The starting design was a 120-residue nanobody set against a LysR substrate-binding domain-containing protein from Paraburkholderia elongata. All structures and outcomes here are model predictions, so experiments might show different effects on binding.

Target sequence: MPSMTPMISTILLADPVITAIANLAYGDIDVALRITDSPRAEYSAHCIAVVDFAYCASPQYLAKVGTPQDPAQLTAHQCLVNSQLSADNSWHFTSLEKETWVDVRPAIRANSSLALLEATLQGQGVAYLPMYLASPHIRAGKLCRILSNFSPAPKYNLYAVYFPSRYQNPRVRALIDFLVASFQGGNPWTIGAREGVQ

Starting nanobody: QVQLQESGGGLVQAGGSLRLSCAASGSTDGINAMGWYRQAPGKEREFVAGISRGGGTLYADSVKGRFTISRDNDTVYLQMNSLKPEDTAVYYCAALTFRITGSITVEVYWGQGTQVTVSS

The predicted pose of the binder on its target:
Amino acid sequence: MPSMTPMISTILLADPVITAIANLAYGDIDVALRITDSPRAEYSAHCIAVVDFAYCASPQYLAKVGTPQDPAQLTAHQCLVNSQLSADNSWHFTSLEKETWVDVRPAIRANSSLALLEATLQGQGVAYLPMYLASPHIRAGKLCRILSNFSPAPKYNLYAVYFPSRYQNPRVRALIDFLVASFQGGNPWTIGAREGVQ
Amino acid sequence: QVQLQESGGGLVQAGGSLRLSCAASGSTDGINAMGWYRQAPGKEREFVAGISRGGGTLYADSVKGRFTISRDNDTVYLQMNSLKPEDTAVYYCAALTFRITGSITVEVYWGQGTQVTVSS
């Protein structure tokens, strides 16, 4: 599929309404959506939402193996590691004034949160999952959140990213403003802080 | 998928008012925000006003205090008061949707536009 804007065609403007899209794609607007803890320096970035992650496991897995009560207990668990988030198989936790790194021995390593979600649903272990994927399954009782008293690091956000010179374009500003407005009133994937906690 | 149908455009004298409507149909449960853009002849399309599912609103500086956006379910309205010849443009409805399939994809749907002409 040919890209009208180099870095963002797969994320942002998939609608085939040609009249409207053609005006945005005249090369004056180049906005991408990225989930990251640190946007790249060559782009300007505007935070539009927090992307929450959680450690999850199926109820069946937890019934068989037990629920870890602190990060150190993960050494006794099957850990499903996202290679894009943890190249060194180290999971990082903070709690009040304490930082803890746990070197896990991966039962599975994958570079896809969707693949890890599926393995977690099948009871294969504990995974660190984005809430936009996990929350429907938590609501359905298919996944539990664990270690919820510990804050994972780093913190990930959804950013609108663009070349700095593009922000002088009113269409870029307008699109960013529209994206920000769409998250007023909460993220579509938000669930209660204690929902699905075990 | 979402279809958008605008109505309410027309010819009006300066100082007058018009109310635009945009009805969304199809897979509307995924719409997170709706809004209006406009394009005058020979100019770039510009944002006018937007409203989120949660009720938050945003206006371009050029229309603040004169235009009011509102939403009733899947229909968005733009009340345009104290119209000026500079408001003459084709007004486009837009809807912003989120699709979650393994990542987050934002899709923007557009209407075909409705002409607003403000004579001096």

Residues are numbered sequentially along each chain, without an antibody numbering scheme. The nanobody lay along a target helix, with framework Tyr37 and Phe47 against target Ala174, and Glu44 in a salt bridge with target Arg171. Further along, binder Asn32 and Ser52 hydrogen-bonded to target Ser182 and Gln184, respectively. CDR3 covered a largely hydrophobic surface: Leu96 met target Phe178 and Leu179, Phe98 met Phe183, and Ile100 and Ile104 met Tyr132.

The first mutant combined L58I in CDR2 with E107K in CDR3, and predicted binding was essentially unchanged. Leu58 had rested against target Asp177, whereas Ile58 met Ala181, a helical turn away. Lys107 reached target Ile11, where the glutamate had made no lasting contact. These contacts brought no net gain, and the starting design remained the running best.

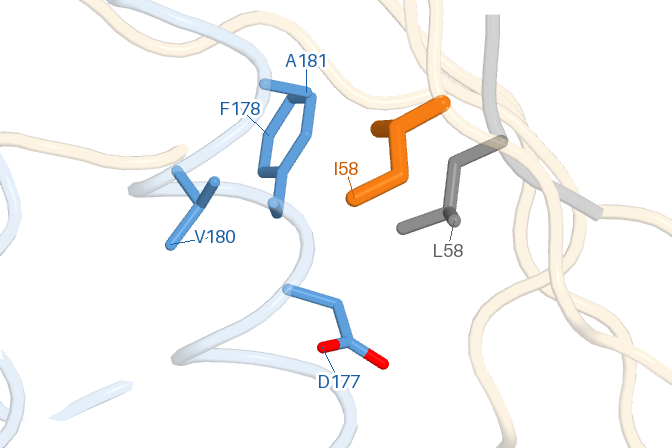
L58I beside target Asp177, Phe178, Val180 and Ala181, with the old side chain gray, the new one orange and target residues blue. Dashes in these pictures mark polar contacts in a single prediction; the text counts only contacts that most of the models share.

With T105P in CDR3, predicted binding was weaker. Thr105 had only grazed target Ile11, and the mutant could not be placed reliably. Proline restricts the backbone and lacks an amide hydrogen, so it may have disturbed the neighbouring backbone hydrogen bond between binder Val106 and target Ile11. The edit was dropped.

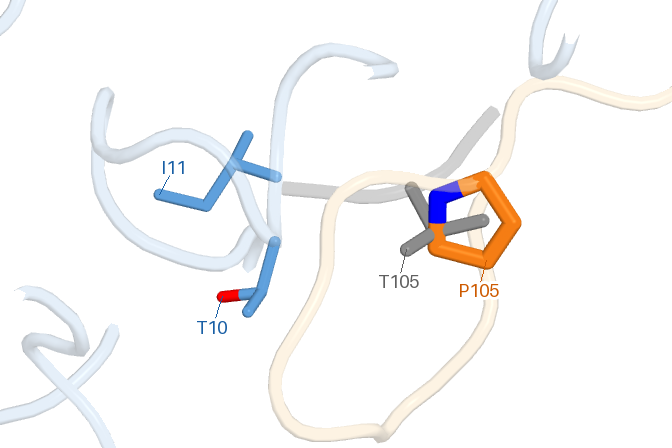
T105P near target Thr10 and Ile11.

N32S in CDR1, G56D in CDR2 and S103D in CDR3 together scored below the running best. Asn32 had hydrogen-bonded to target Ser182, Gly56 had brushed Gln184, and Ser103 had no regular partner. The mutant's placement was uncertain. A shorter side chain at 32 or the added negative charges could have been responsible, and none of the edits was kept.

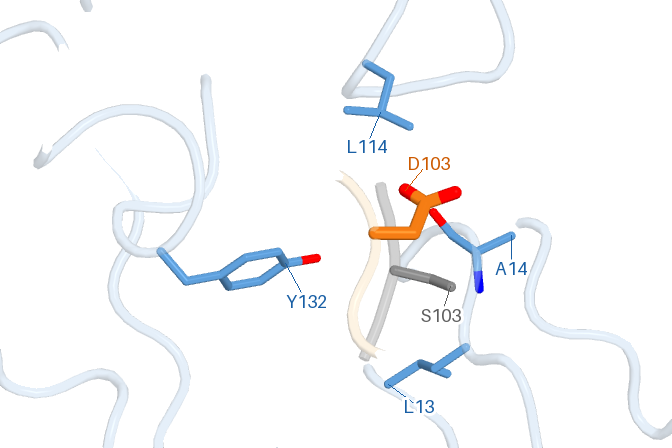
S103D with target Leu13, Ala14, Leu114 and Tyr132.

Next came I100F in CDR3, and the modelled interaction got stronger. Ile100 had contacted only target Tyr132, while Phe100 also reached Pro188 and Trp189. A broad, flat ring probably suited this cluster of aromatic and proline rings. Binder Ile104 lost its contact with Trp189, and Gly56 gained a backbone hydrogen bond to target Gln184. This mutant became the running best.

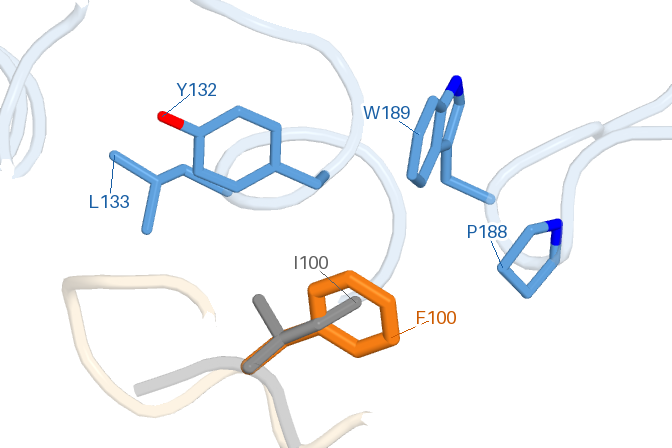
I100F among target Tyr132, Leu133, Pro188 and Trp189.

For F100L and V108I, both in CDR3, the predicted effect was negative. Val108 had sat loosely near target residues including Met7, Leu175 and Phe178, and no dependable pose emerged for the mutant. Removing the ring that spanned target Tyr132, Pro188 and Trp189 was a plausible cause, though this pair could not separate the edits. Both were discarded.

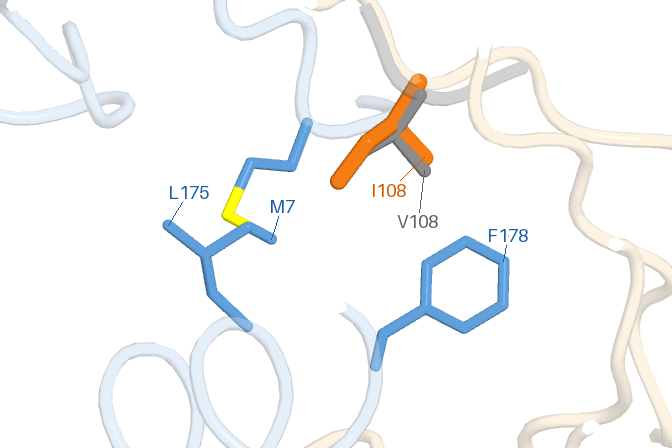
V108I near target Met7, Leu175 and Phe178.

S52N in CDR2 and G102D in CDR3 gave stronger predicted binding. Ser52 had hydrogen-bonded to the backbone of target Gln184; Asn52 also bonded to the backbones of Ala181 and Ser182, at the end of the helix. Gly102 had only skimmed target Leu114 and Leu133, but Asp102 hydrogen-bonded to Ser112 and to the backbones of Ser113 and Leu114. Those residues begin a helix, where exposed amide groups commonly welcome a carboxylate.

The bond from binder Gly56 was lost, as was the contact between Phe100 and target Pro188. Either edit or both could have supplied the gain, and both entered the running best.

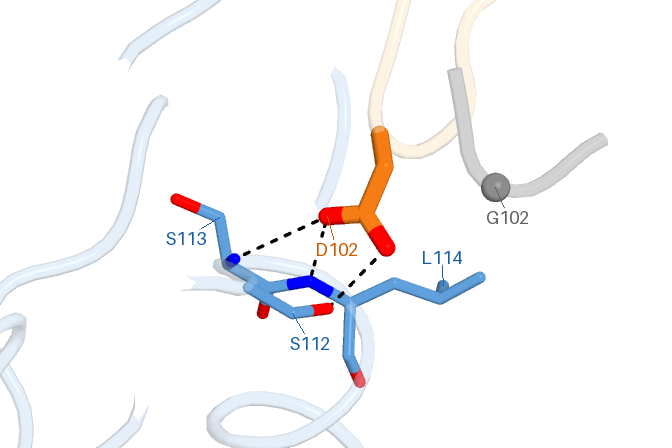
G102D beside target Ser112, Ser113 and Leu114, with the old binder laid onto the new pose.

The CDR3 edit I104R made predicted binding much weaker. In the running best, Ile104 had nestled against target Ile35 and Leu158, both on strands. The mutant had no trustworthy pose, probably because a long, charged side chain was costly to bury on that hydrophobic surface. Isoleucine stayed.

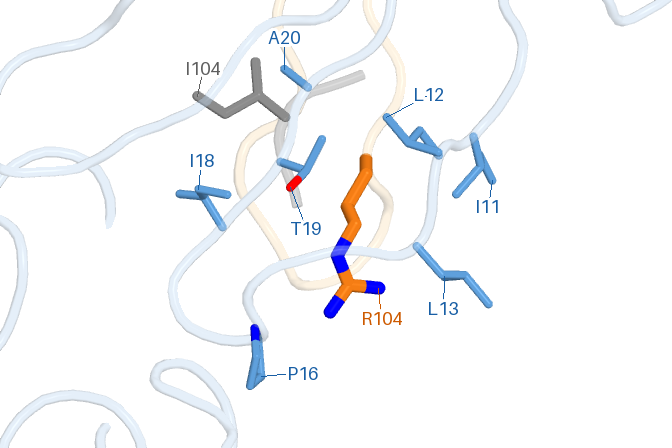
I104R with target Ile11, Leu12, Leu13, Pro16, Ile18, Thr19 and Ala20.

A mutant carrying M34Y and G35S in CDR1 and F100M in CDR3 scored below the running best. Tyr34, like the methionine before it, hardly reached target Phe178, while Ser35 made firmer contact there than glycine had. Met100 kept target Tyr132 and Trp189 and added Ile35. Elsewhere, binder Val108 gained contact with Phe178, Phe47 lost it, and Leu58 lost target Val180. These mixed changes did not clearly explain the decline, and the edits were set aside.

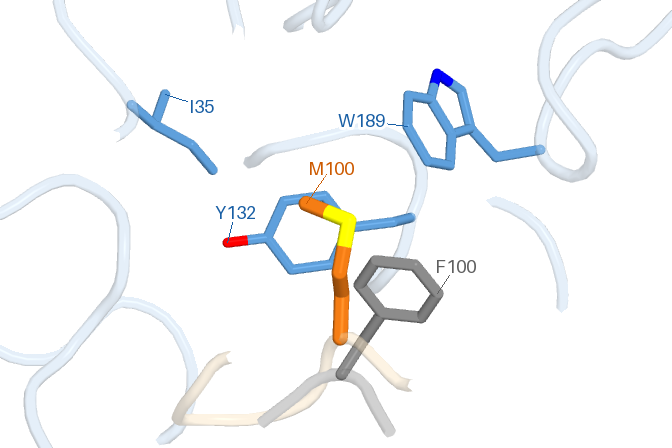
F100M against target Ile35, Tyr132 and Trp189.

After F98G in CDR3, the modelled interaction got far weaker. Phe98 had leaned on target Phe183, and the glycine mutant could not be positioned with confidence. Removing the side chain presumably both uncovered a hydrophobic patch and loosened the loop. The running best was unchanged.

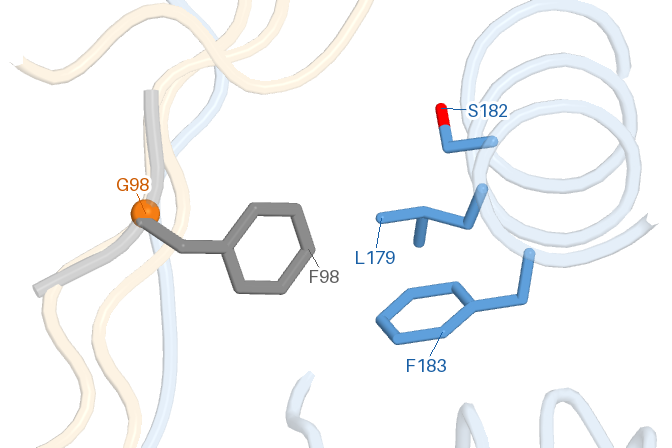
F98G near target Leu179, Ser182 and Phe183.

T101I, D102F and T105Y, all in CDR3, had a strongly negative predicted effect. Thr101 had been at the fringe of target Tyr132 and Leu133, and Thr105 at the fringe of Leu12. The mutant's pose was unresolved. Phenylalanine could not reproduce the hydrogen bonds of Asp102 to target Ser112, Ser113 and Leu114, a likely cost, though the other larger side chains may also have interfered. None was retained.

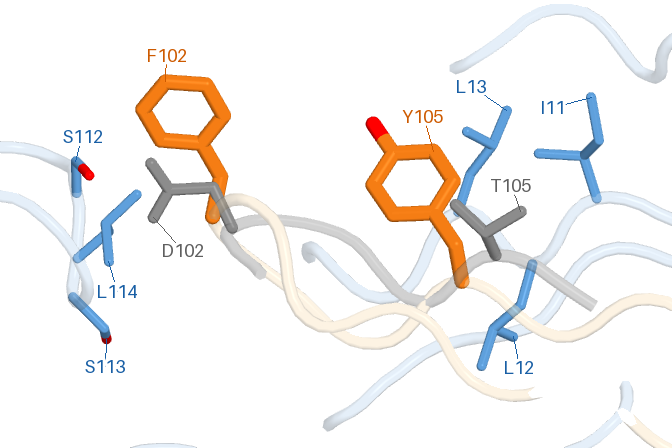
D102F and T105Y with target Ile11, Leu12, Leu13, Ser112, Ser113 and Leu114.

With F98I in CDR3, predicted binding was much stronger. Ile98 held the same contact with target Phe183 as the phenylalanine had. The difference appeared at binder Phe100, which gained target Ile35, Leu158 and Phe183. A more compact, branched side chain at 98 may have preserved the hydrophobic contact while letting the nearby ring settle deeper. This mutant became the running best.

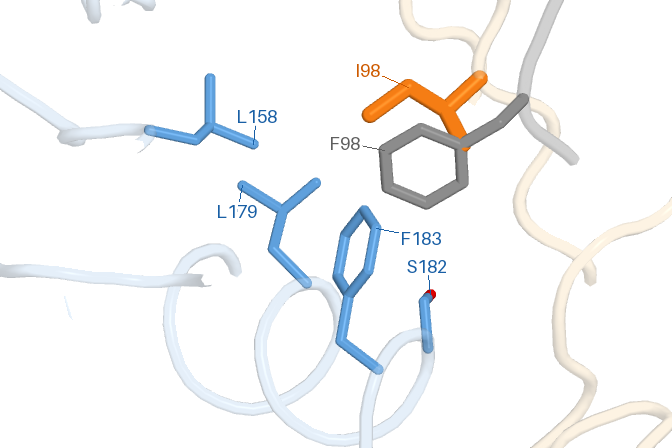
F98I beside target Leu158, Leu179, Ser182 and Phe183.

D29F in CDR1, with T97P and I98L in CDR3, scored far below the running best. Positions 29 and 97 had no persistent target contact before or after, and Leu98 still met target Phe183. However, binder Phe100 lost Ile35, Leu158 and Phe183 and returned to Pro188, while Asp102 and Ile104 picked up target Tyr132. The proline or the differently branched leucine may have reshaped the loop and undone the ring's deeper fit. The edits were dropped.

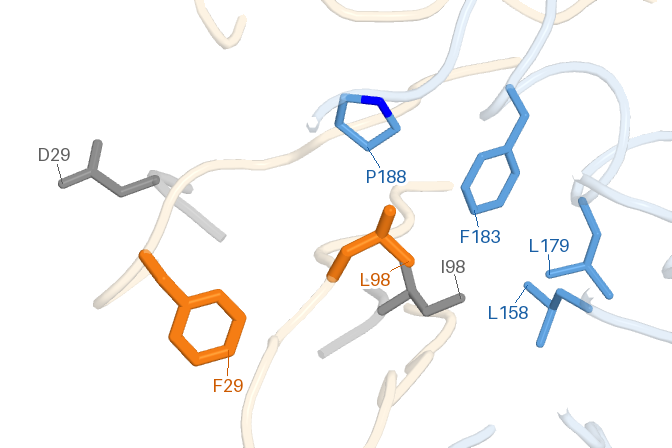
I98L and D29F, shown with target Leu158, Leu179, Phe183 and Pro188.

The CDR3 pair F100Y and I104V left predicted binding far weaker. Tyr100 kept target Tyr132 and Trp189 but lost Ile35, Leu158 and Phe183. Ile104 had lain against target Thr19, Leu33 and Ile35, with a backbone hydrogen bond to Thr19, whereas Val104 made only glancing contacts. The pose moved, and binder Ala33 lost target Phe178. A hydroxyl in a greasy pocket and a shortened side chain at 104 were both plausible costs. Neither edit was kept.

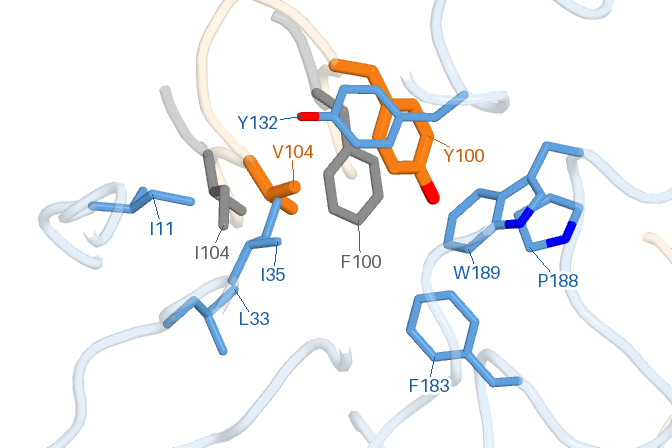
F100Y and I104V among target Ile11, Leu33, Ile35, Tyr132, Phe183, Pro188 and Trp189.

V108I alone, in CDR3, scored about level with the running best, which stayed in place. Ile108 made firm contact with target Phe178, which valine had only brushed, but binder Ala33 lost its contact with the same ring. The result suggested that F100L had been the costly edit in the earlier pair, although the background had since changed.

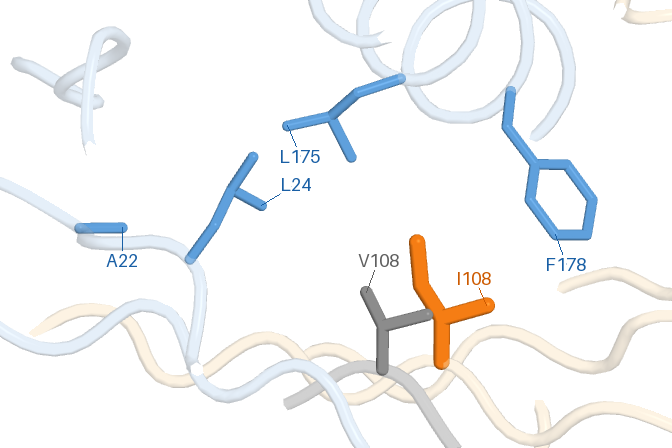
V108I near target Ala22, Leu24, Leu175 and Phe178.

When L58R in CDR2 was combined with L96I and V108I in CDR3, the modelled interaction got stronger. Arg58 kept the leucine's contacts with target Asp177, Val180 and Ala181 and added a salt bridge to Asp177. Ile96 kept target Phe178 but lost Leu179. Ile108 met Phe178 and formed a backbone hydrogen bond with target Met7. Binder Ile104 gained target Ile18, and Ala33 again lost Phe178.

Arginine offered both a hydrocarbon stem for the helix surface and a charge for the aspartate, making it a plausible contributor, but it was never tested alone. All three edits were carried forward.

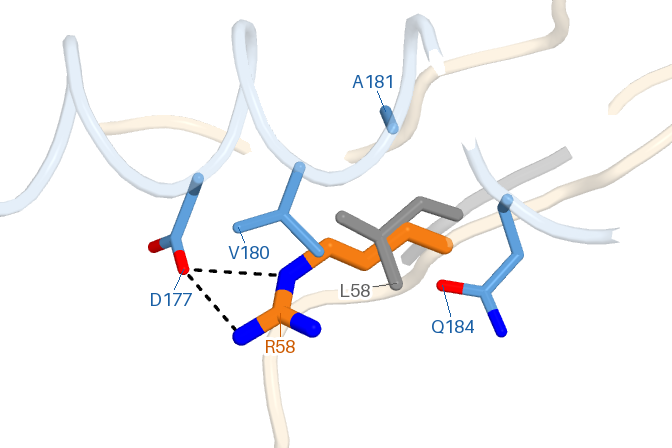
L58R beside target Asp177, Val180, Ala181 and Gln184.

That mutant was the overall best, carrying S52N, L58R, L96I, F98I, I100F, G102D and V108I. Its predicted binding was far stronger than the starting design's, and its interface was modelled with confidence.

Final nanobody: QVQLQESGGGLVQAGGSLRLSCAASGSTDGINAMGWYRQAPGKEREFVAGINRGGGTRYADSVKGRFTISRDNDTVYLQMNSLKPEDTAVYYCAAITIRFTDSITVEIYWGQGTQVTVSS

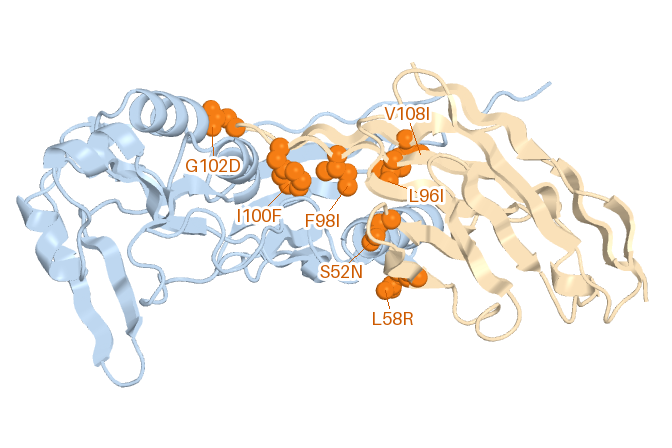
The whole final complex, with the target pale blue, the binder pale orange and side chains that differ from the start as orange spheres.

Against this target, the predictions favored a hydrophobic CDR3 core with well-matched shapes. Binder position 100 did best as phenylalanine, among target Ile35, Tyr132, Leu158, Phe183 and Trp189, supported by isoleucine at 98 against Phe183. Position 104 suited isoleucine against target Ile11, Ile18, Leu33 and Ile35. Binder Tyr37, Phe47, Ile96 and Ile108 gathered around target Phe178.

Around that core, the favored designs had polar groups with specific partners: Asp102 at the helix start by target Ser112 to Leu114, Asn52 at the helix end by Ala181 to Gln184, Arg58 opposite Asp177, and the original Glu44 opposite Arg171. The first three arrived alongside other edits, so their individual worth remained uncertain.

The predictions argued most directly against glycine at binder position 98, arginine at 104 and proline at 105. With less certainty, since the edits came in groups, they also disfavored leucine, methionine or tyrosine at 100, valine at 104, proline at 97 with leucine at 98, and phenylalanine in place of the hydrogen-bonding Asp102.